User: Which surface of this DUF4280 domain-containing protein from Actinomycetes does the minibinder cover?

Target: MATVLTTGSQLQCAHGGSVTLTGGRSALKVDGKPVIARADVMGATISGCSTPTSSPPAPVTKPCLAVTSLIAGESTNLSAGGMKVLTTDARGLTDGIAPDGPGQWSSKSAGHSKLSAS

Starting binder: GDVEIDITAADDDTIVLNIKAPDEAALRELREAARTVVPRIESGARTVEFRAGDFIVTLVRSDADAGAPRERTADGVTMRVKASSATVRRADS

Predicted structure:
Amino acid sequence: MATVLTTGSQLQCAHGGSVTLTGGRSALKVDGKPVIARADVMGATISGCSTPTSSPPAPVTKPCLAVTSLIAGESTNLSAGGMKVLTTDARGLTDGIAPDGPGQWSSKSAGHSKLSAS
Amino acid sequence: GDVEIDITAADDDTIVLNIKAPDEAALRELREAARTVVPRIESGARTVEFRAGDFIVTLVRSDADAGAPRERTADGVTMRVKASSATVRRADS
């Protein structure tokens, strides 16, 4: 059981970048904000990642610019618009490259405590 | 289309469900489901469950003494329930 994510939720990469959510699944809303699903985060733009751009002969790095995968956090029991709803367990990878590994993103805050799902 | 649900709060202990039906048949079913909720509240149930389209909404009540009136709107129902949170699942998932 975890809190449901919406277009008002904060999703961030591991180096402070914010994921921009432009829409969601309108059949279910919290505080007027649609819940979100895989389709709403895949390819979403990230801005503000602090990882620098670096190229050979130095180790390659680049900032997170987009979400590239969702590896956890889909509800098993709740769908909206035929798509599984995401919860605060949501996380995955980005296109960023940091010294400590590939870019990662996760949920920082749902932005509410009103709706939970498994 | 499906029923649309917007879940808000009036204060710390009241959940508000704003539910819109896509057509008259769904509206009649929604209004009937909302009407049957009152006896479960009055029987002292701490958990209130009802069906809204493809969703099953469960509310865990925060105060057993609080009754919450239903309000009909032109295209749906507004429900006010003394609860701090809701759980929703898909009825046919």
């Amino acid at each position: 059981m975890a809190t449901v994510l919406t277009t008002g939720s904060q999703l961030q990469c591991a180096h402070g970048g914010s994921v921009t959510l432009t829409g969601g699944r309108s059949a279910l809303k919290v505080d007027g904000k649609p819940v979100i699903a895989r389709a709403d985060v895949m390819g979403a733009t990230i801005s503000g990642c602090s990882t620098p751009t670096s190229s050979p002969p130095a180790p390659v790095t680049k900032p997170c610019l987009a979400v590239t995968s969702l590896i956890a956090g889909e509800s098993t029991n709740l769908s909206a618009g035929g798509m599984k709803v995401l919860t605060t367990d949501a996380r995955g990878l980005t296109d960023g490259i940091a010294p400590d590994g590939p870019g990662q993103w996760s949920s920082k805050s749902a932005g509410h405590s009103k709706l939970s799902a498994s | 289309g499906d029923v649309e649900i917007d879940i808000t709060a009036a204060d710390d202990d009241t959940i508000v469900l704003n539910i819109k039906a896509p057509d008259e048949a769904a509206l009649r079913e929604l209004r009937e489901a909302a009407r049957t909720v009152v006896p479960r509240i009055e029987s002292g149930a701490r958990t209130v469950e009802f069906r809204a389209g493809d969703f099953i909404v469960t509310l865990v009540r925060s105060d057993a003494d609080a009754g919450a009136p239903r309000e009909r709107t032109a295209d749906g129902v507004t429900m006010r329930v003394k609860a701090s949170s809701a759980t929703v699942r898909r009825a046919d998932s």

Advisor: It covers the target's strand around L28 and K29, the loop at K114 to S116, and the patch at N77 and L78. The binder's strand 1 pairs backbone to backbone with the first stretch, and strand 7 bonds to the other two. All structures and outcomes here are computed, and none has been tested experimentally.

User: What does I7→E do, in the binder's strand 1?

Advisor: The predicted effect is strongly negative. I7 forms backbone hydrogen bonds with the target's K29 and D31 and rests against L115. With glutamate, no reliable complex is predicted, probably because a charge is costly beside that leucine.

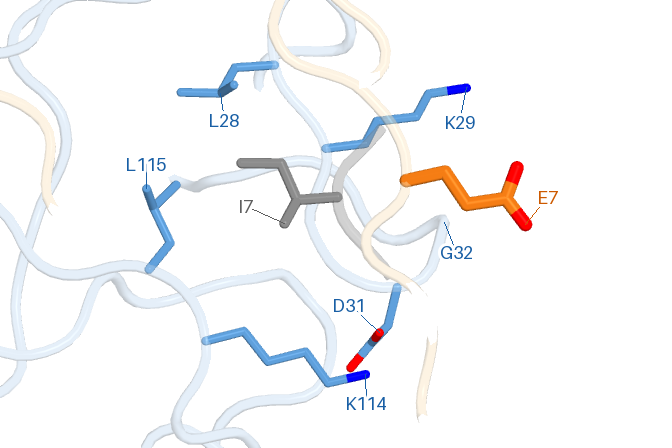
I7→E near the target's K29, D31 and L115, with the old side chain gray, the new one orange and target residues blue. Dashes in these pictures mark polar contacts in a single prediction; some don't hold up in repeat predictions, and the text doesn't count them.

User: And I7→M?

Advisor: Predicted affinity falls sharply, and the binder's placement is again uncertain. Methionine is nonpolar, so the spot beside the target's L115 seems to need isoleucine's compact, branched shape as well.

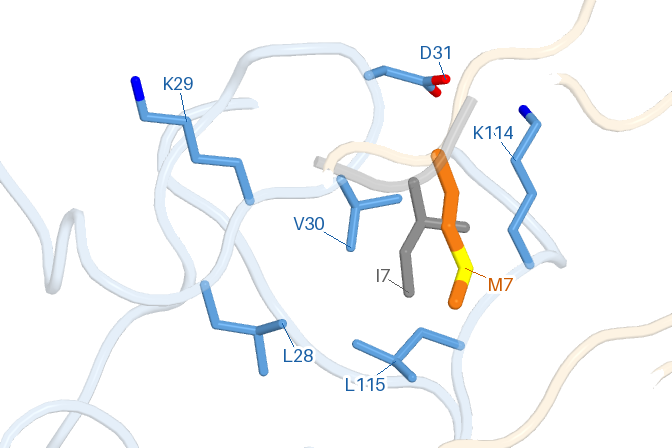
I7→M with the target's K29, D31 and L115.

User: What about T87→I, in strand 7?

Advisor: It is predicted to be very beneficial, giving a new best design so far. Threonine touches the target's M1, while isoleucine reaches S116 too, and the binder's E4 gains contact with the target's A27. Isoleucine keeps the branching that suits a strand and probably covers more nonpolar surface.

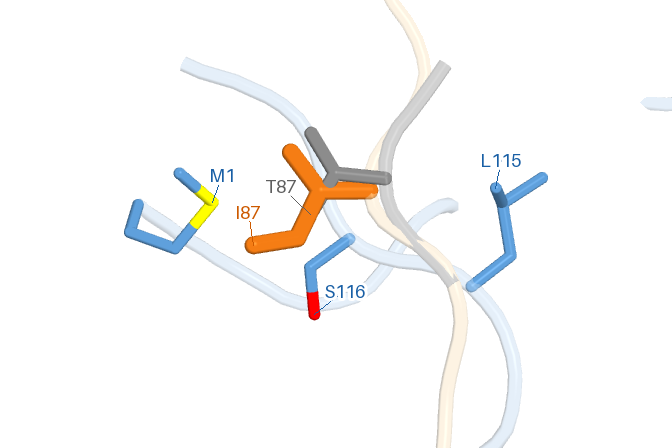
T87→I with the target's M1, L115 and S116.

User: With I87 in place, how does D6→F fare in strand 1?

Advisor: Computed binding goes down steeply. D6 lies against the target's K29 and hydrogen-bonds to the backbone of D31 and G32. Phenylalanine's ring cannot make those bonds, which may be why no dependable binding mode emerges.

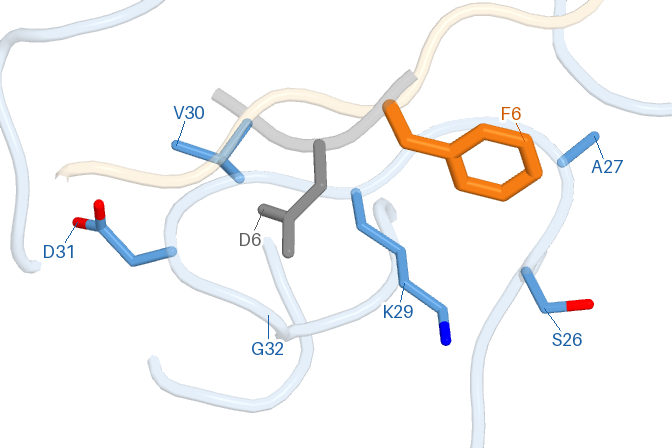
D6→F with the target's K29, D31 and G32.

User: What happens with R89→Q, in strand 7?

Advisor: It is predicted to be very harmful. Arginine leans on the target's N77, whereas glutamine only grazes N77 and L78. The binder's neighbouring V88 also loses a backbone bond to the target's S116, suggesting that the longer side chain helps seat the strand.

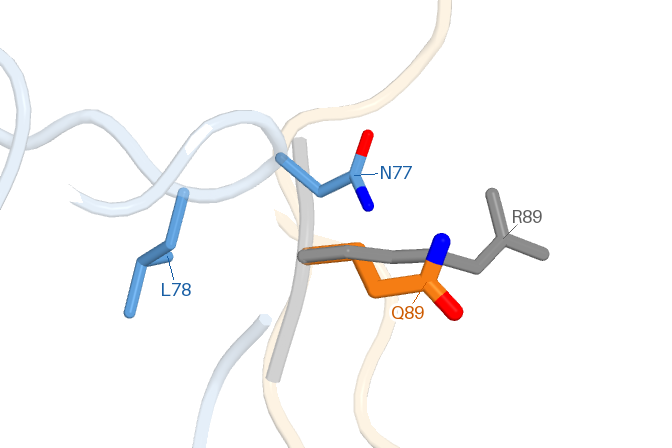
R89→Q with the target's N77 and L78.

User: And I87→M?

Advisor: Predicted affinity falls a long way. Methionine keeps the target's M1 contact but misses S116. The binder's S85 also parts from the target's K114, and V88 loses its backbone bond to S116. A flexible, unbranched chain may support this strand less well.

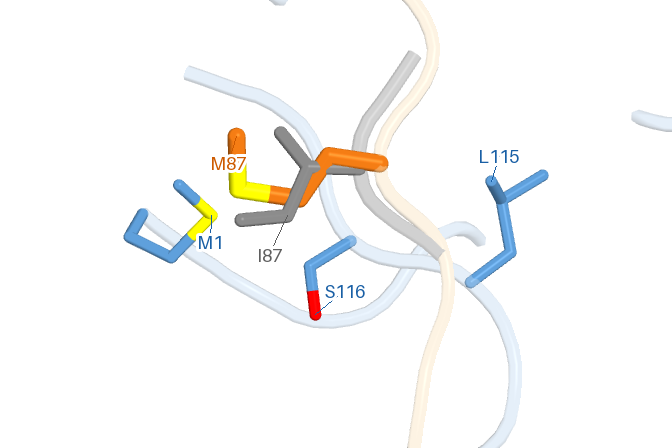
I87→M with the target's M1, L115 and S116.

User: What about D6→I together with T8→N, both in strand 1?

Advisor: The pair is predicted to be strongly deleterious, and the docking becomes uncertain. Isoleucine lacks the carboxylate that D6 offers to the target's D31 and G32 backbone, while T8 only brushes D31 and K114. Losing aspartate is the likelier cause, but this trial cannot separate the edits.

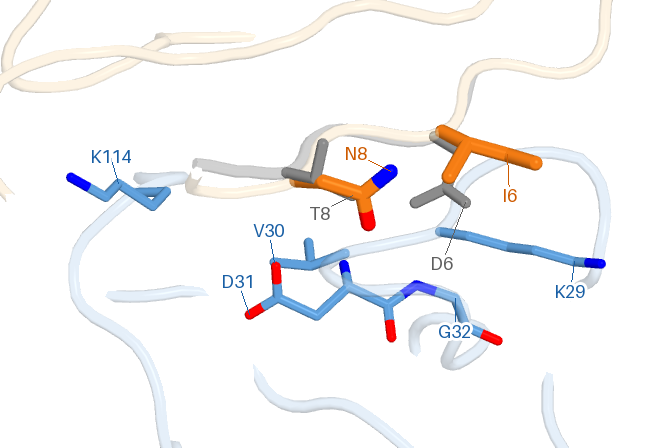
D6→I and T8→N with the target's K29, D31, G32 and K114.

User: How does I5→Q do, earlier in that strand?

Advisor: The predicted effect is heavily negative. I5 pairs its backbone with the target's A27 and K29 and sets its side chain against L28. Glutamine yields no trustworthy complex, presumably because a polar amide is a poor partner for leucine.

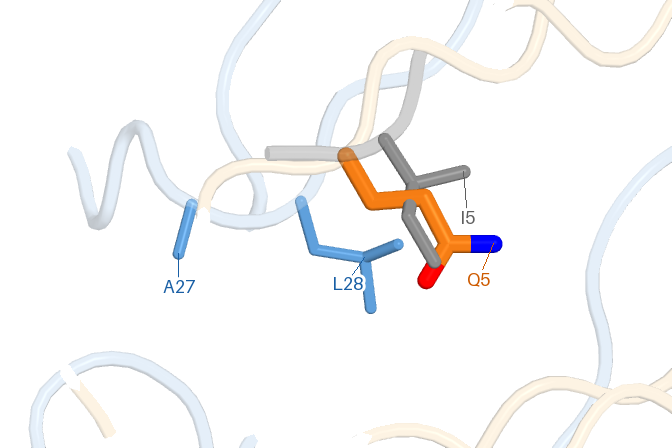
I5→Q, laid onto the earlier design's pose, with the target's A27 and L28.

User: And E4→R, next door?

Advisor: Computed binding drops sharply. E4 touches the target's A27, and with arginine the binder has no well-defined placement. Reversing the charge may matter, but a contact with alanine does not explain so large a loss.

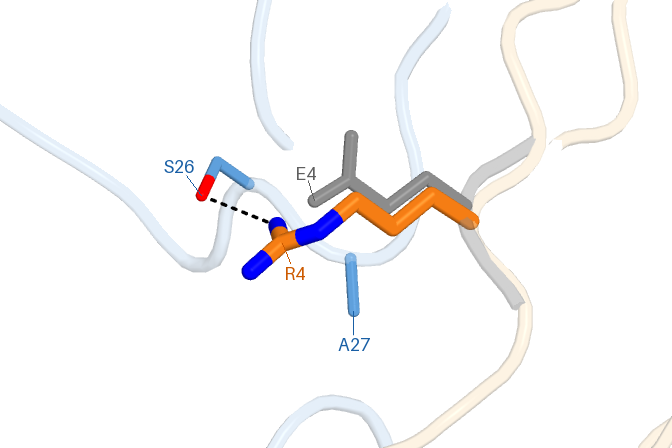
E4→R with the target's S26 and A27.

User: What does I87→R do?

Advisor: It is predicted to be very harmful. Arginine still meets the target's M1 but not S116, and the binder's E4 and S85 lose their contacts with the target's A27 and K114. Like methionine, it is long and unbranched, which seems to fit poorly here.

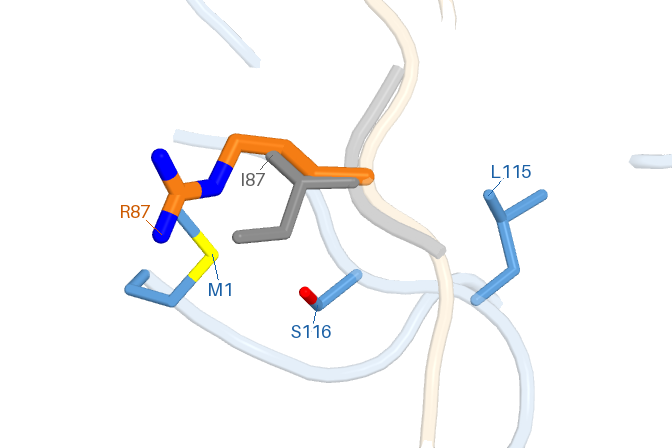
I87→R with the target's M1, L115 and S116.

User: And S85→R, also in strand 7?

Advisor: Predicted affinity rises, making this the best design so far. Both serine and arginine contact the target's K114, and the binder's S93 gains a hydrogen bond to the target's N77 backbone. Arginine's long stem may lie better along the lysine despite their like charges, though the contacts do not settle this.

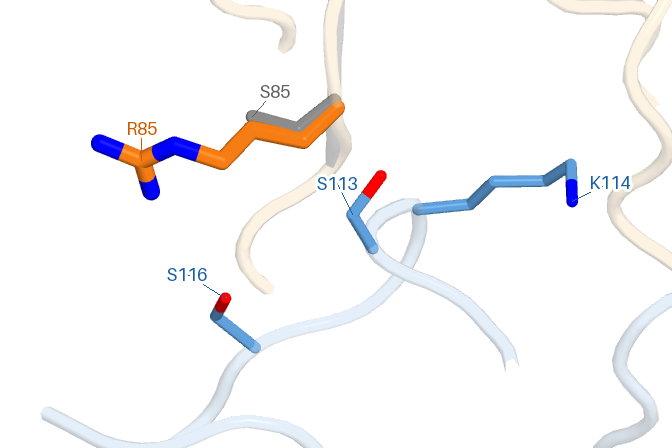
S85→R with the target's S113, K114 and S116.

User: Carrying I87 and R85, what about I7→A with S84→D?

Advisor: Computed binding goes down a great deal. Alanine keeps the backbone bonds to the target's K29 and D31 but no longer reaches L115, and the binder's I87 loses the target's S116. Position 84, in strand 7, only skims the target's S113 and K114 either way. The lost leucine contact is a plausible cause, although neither edit is tested alone.

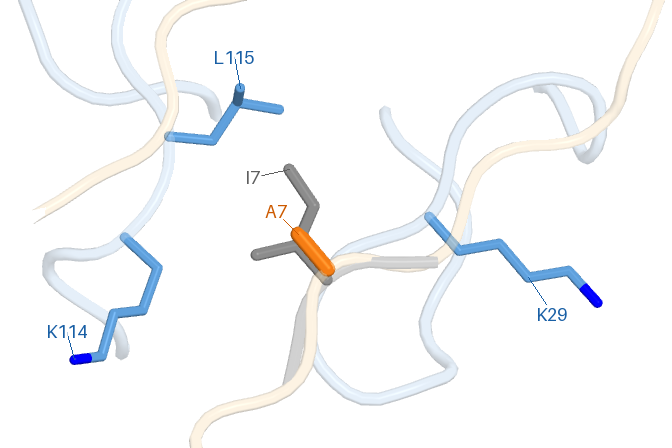
I7→A with the target's K29, K114 and L115.

User: And I7→V with I87→T?

Advisor: Together they are predicted to be strongly deleterious. Valine keeps the backbone pairing and the contact with the target's L115, but threonine retains only M1, giving up S116. The binder's R85 and S93 also let go of the target's K114 and N77. Because this undoes the earlier favorable edit at 87, valine's own effect is unclear.

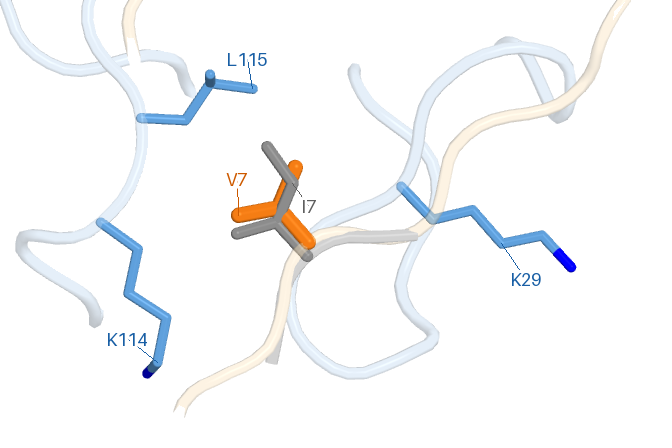
I7→V with the target's K29, K114 and L115.

User: What does V3→Y do, in the loop before strand 1?

Advisor: It is predicted to be neutral, so V3 stays. Either side chain makes only glancing contact with the target's A27, which probably leaves the position tolerant. The binder's R90 gains a hydrogen bond to the target's S79 backbone, while S93 loses its hold on N77.

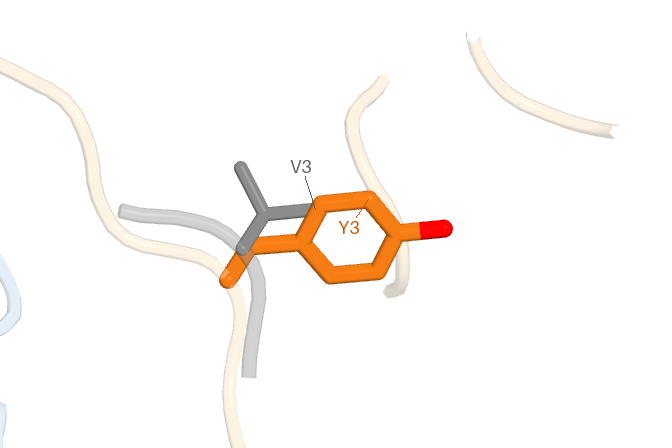
V3→Y, with no target residue close enough to be drawn.

User: How about V88→I with R90→N, in strand 7?

Advisor: The pair is predicted to be helpful and becomes the best design so far. Like valine, I88 sits against the target's L78 and L115 and pairs its backbone with S116, and its extra carbon may fill that space better. N90 keeps arginine's backbone bond to the target's N77 and its contact with L78, but hydrogen-bonds to the S79 backbone where arginine simply rests against S79. Neither edit can be credited alone.

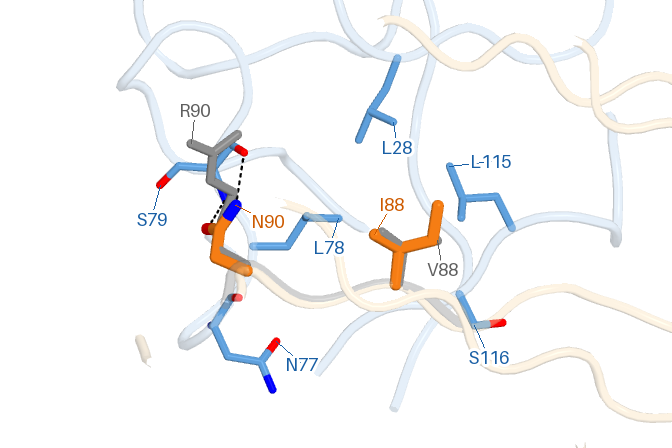
V88→I and R90→N with the target's N77, L78, S79, L115 and S116.

User: And I5→D on that design?

Advisor: Predicted affinity falls steeply, with no credible bound arrangement. Aspartate puts a charge where isoleucine meets the target's L28. As with glutamine, a polar side chain appears to be unwelcome there.

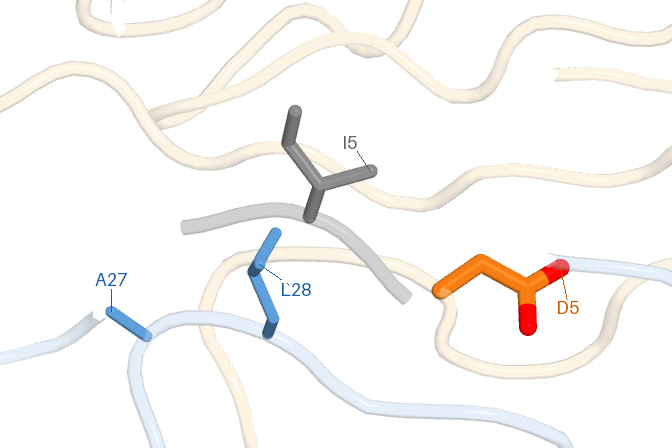
I5→D, laid onto the earlier design's pose, with the target's A27 and L28.

User: Which design is best overall?

Advisor: The one carrying S85→R, T87→I, V88→I and R90→N. Its computed binding is far better than the starting design's, and its interface is predicted with confidence.

Final binder: GDVEIDITAADDDTIVLNIKAPDEAALRELREAARTVVPRIESGARTVEFRAGDFIVTLVRSDADAGAPRERTADGVTMRVKASRAIIRNADS

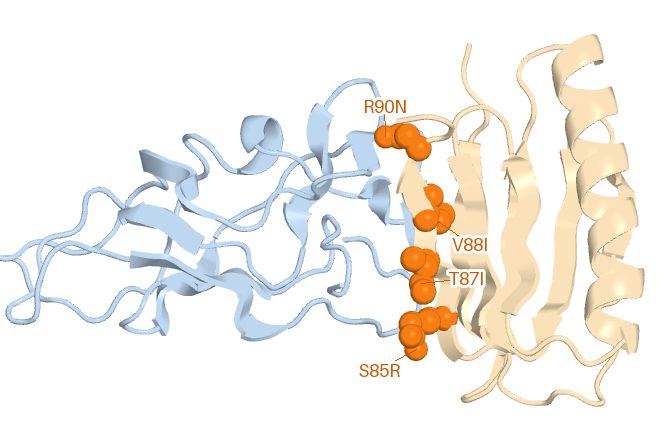
The whole final complex, with the target pale blue, the binder pale orange and the side chains that differ from the start as orange spheres.

User: So what does this target want from a binder?

Advisor: The predictions favor two strands that hydrogen-bond to the target's backbone, with branched nonpolar side chains covering its leucines. In strand 1, that means I5 against the target's L28 and I7 against L115, with D6 between them bonding to the D31 and G32 backbone. E4 is also preferred to arginine, for unclear reasons.

In strand 7, they favor I87 against the target's M1 and S116, R85 along K114, and R89 on N77. I88 by the target's L78 and L115 and N90 by S79 are favored as a pair.

They argue against polar or charged residues at binder positions 5 and 7, methionine at 7, and replacing D6 with a nonpolar side chain. They also disfavor glutamine at 89, and threonine or long, unbranched side chains at 87.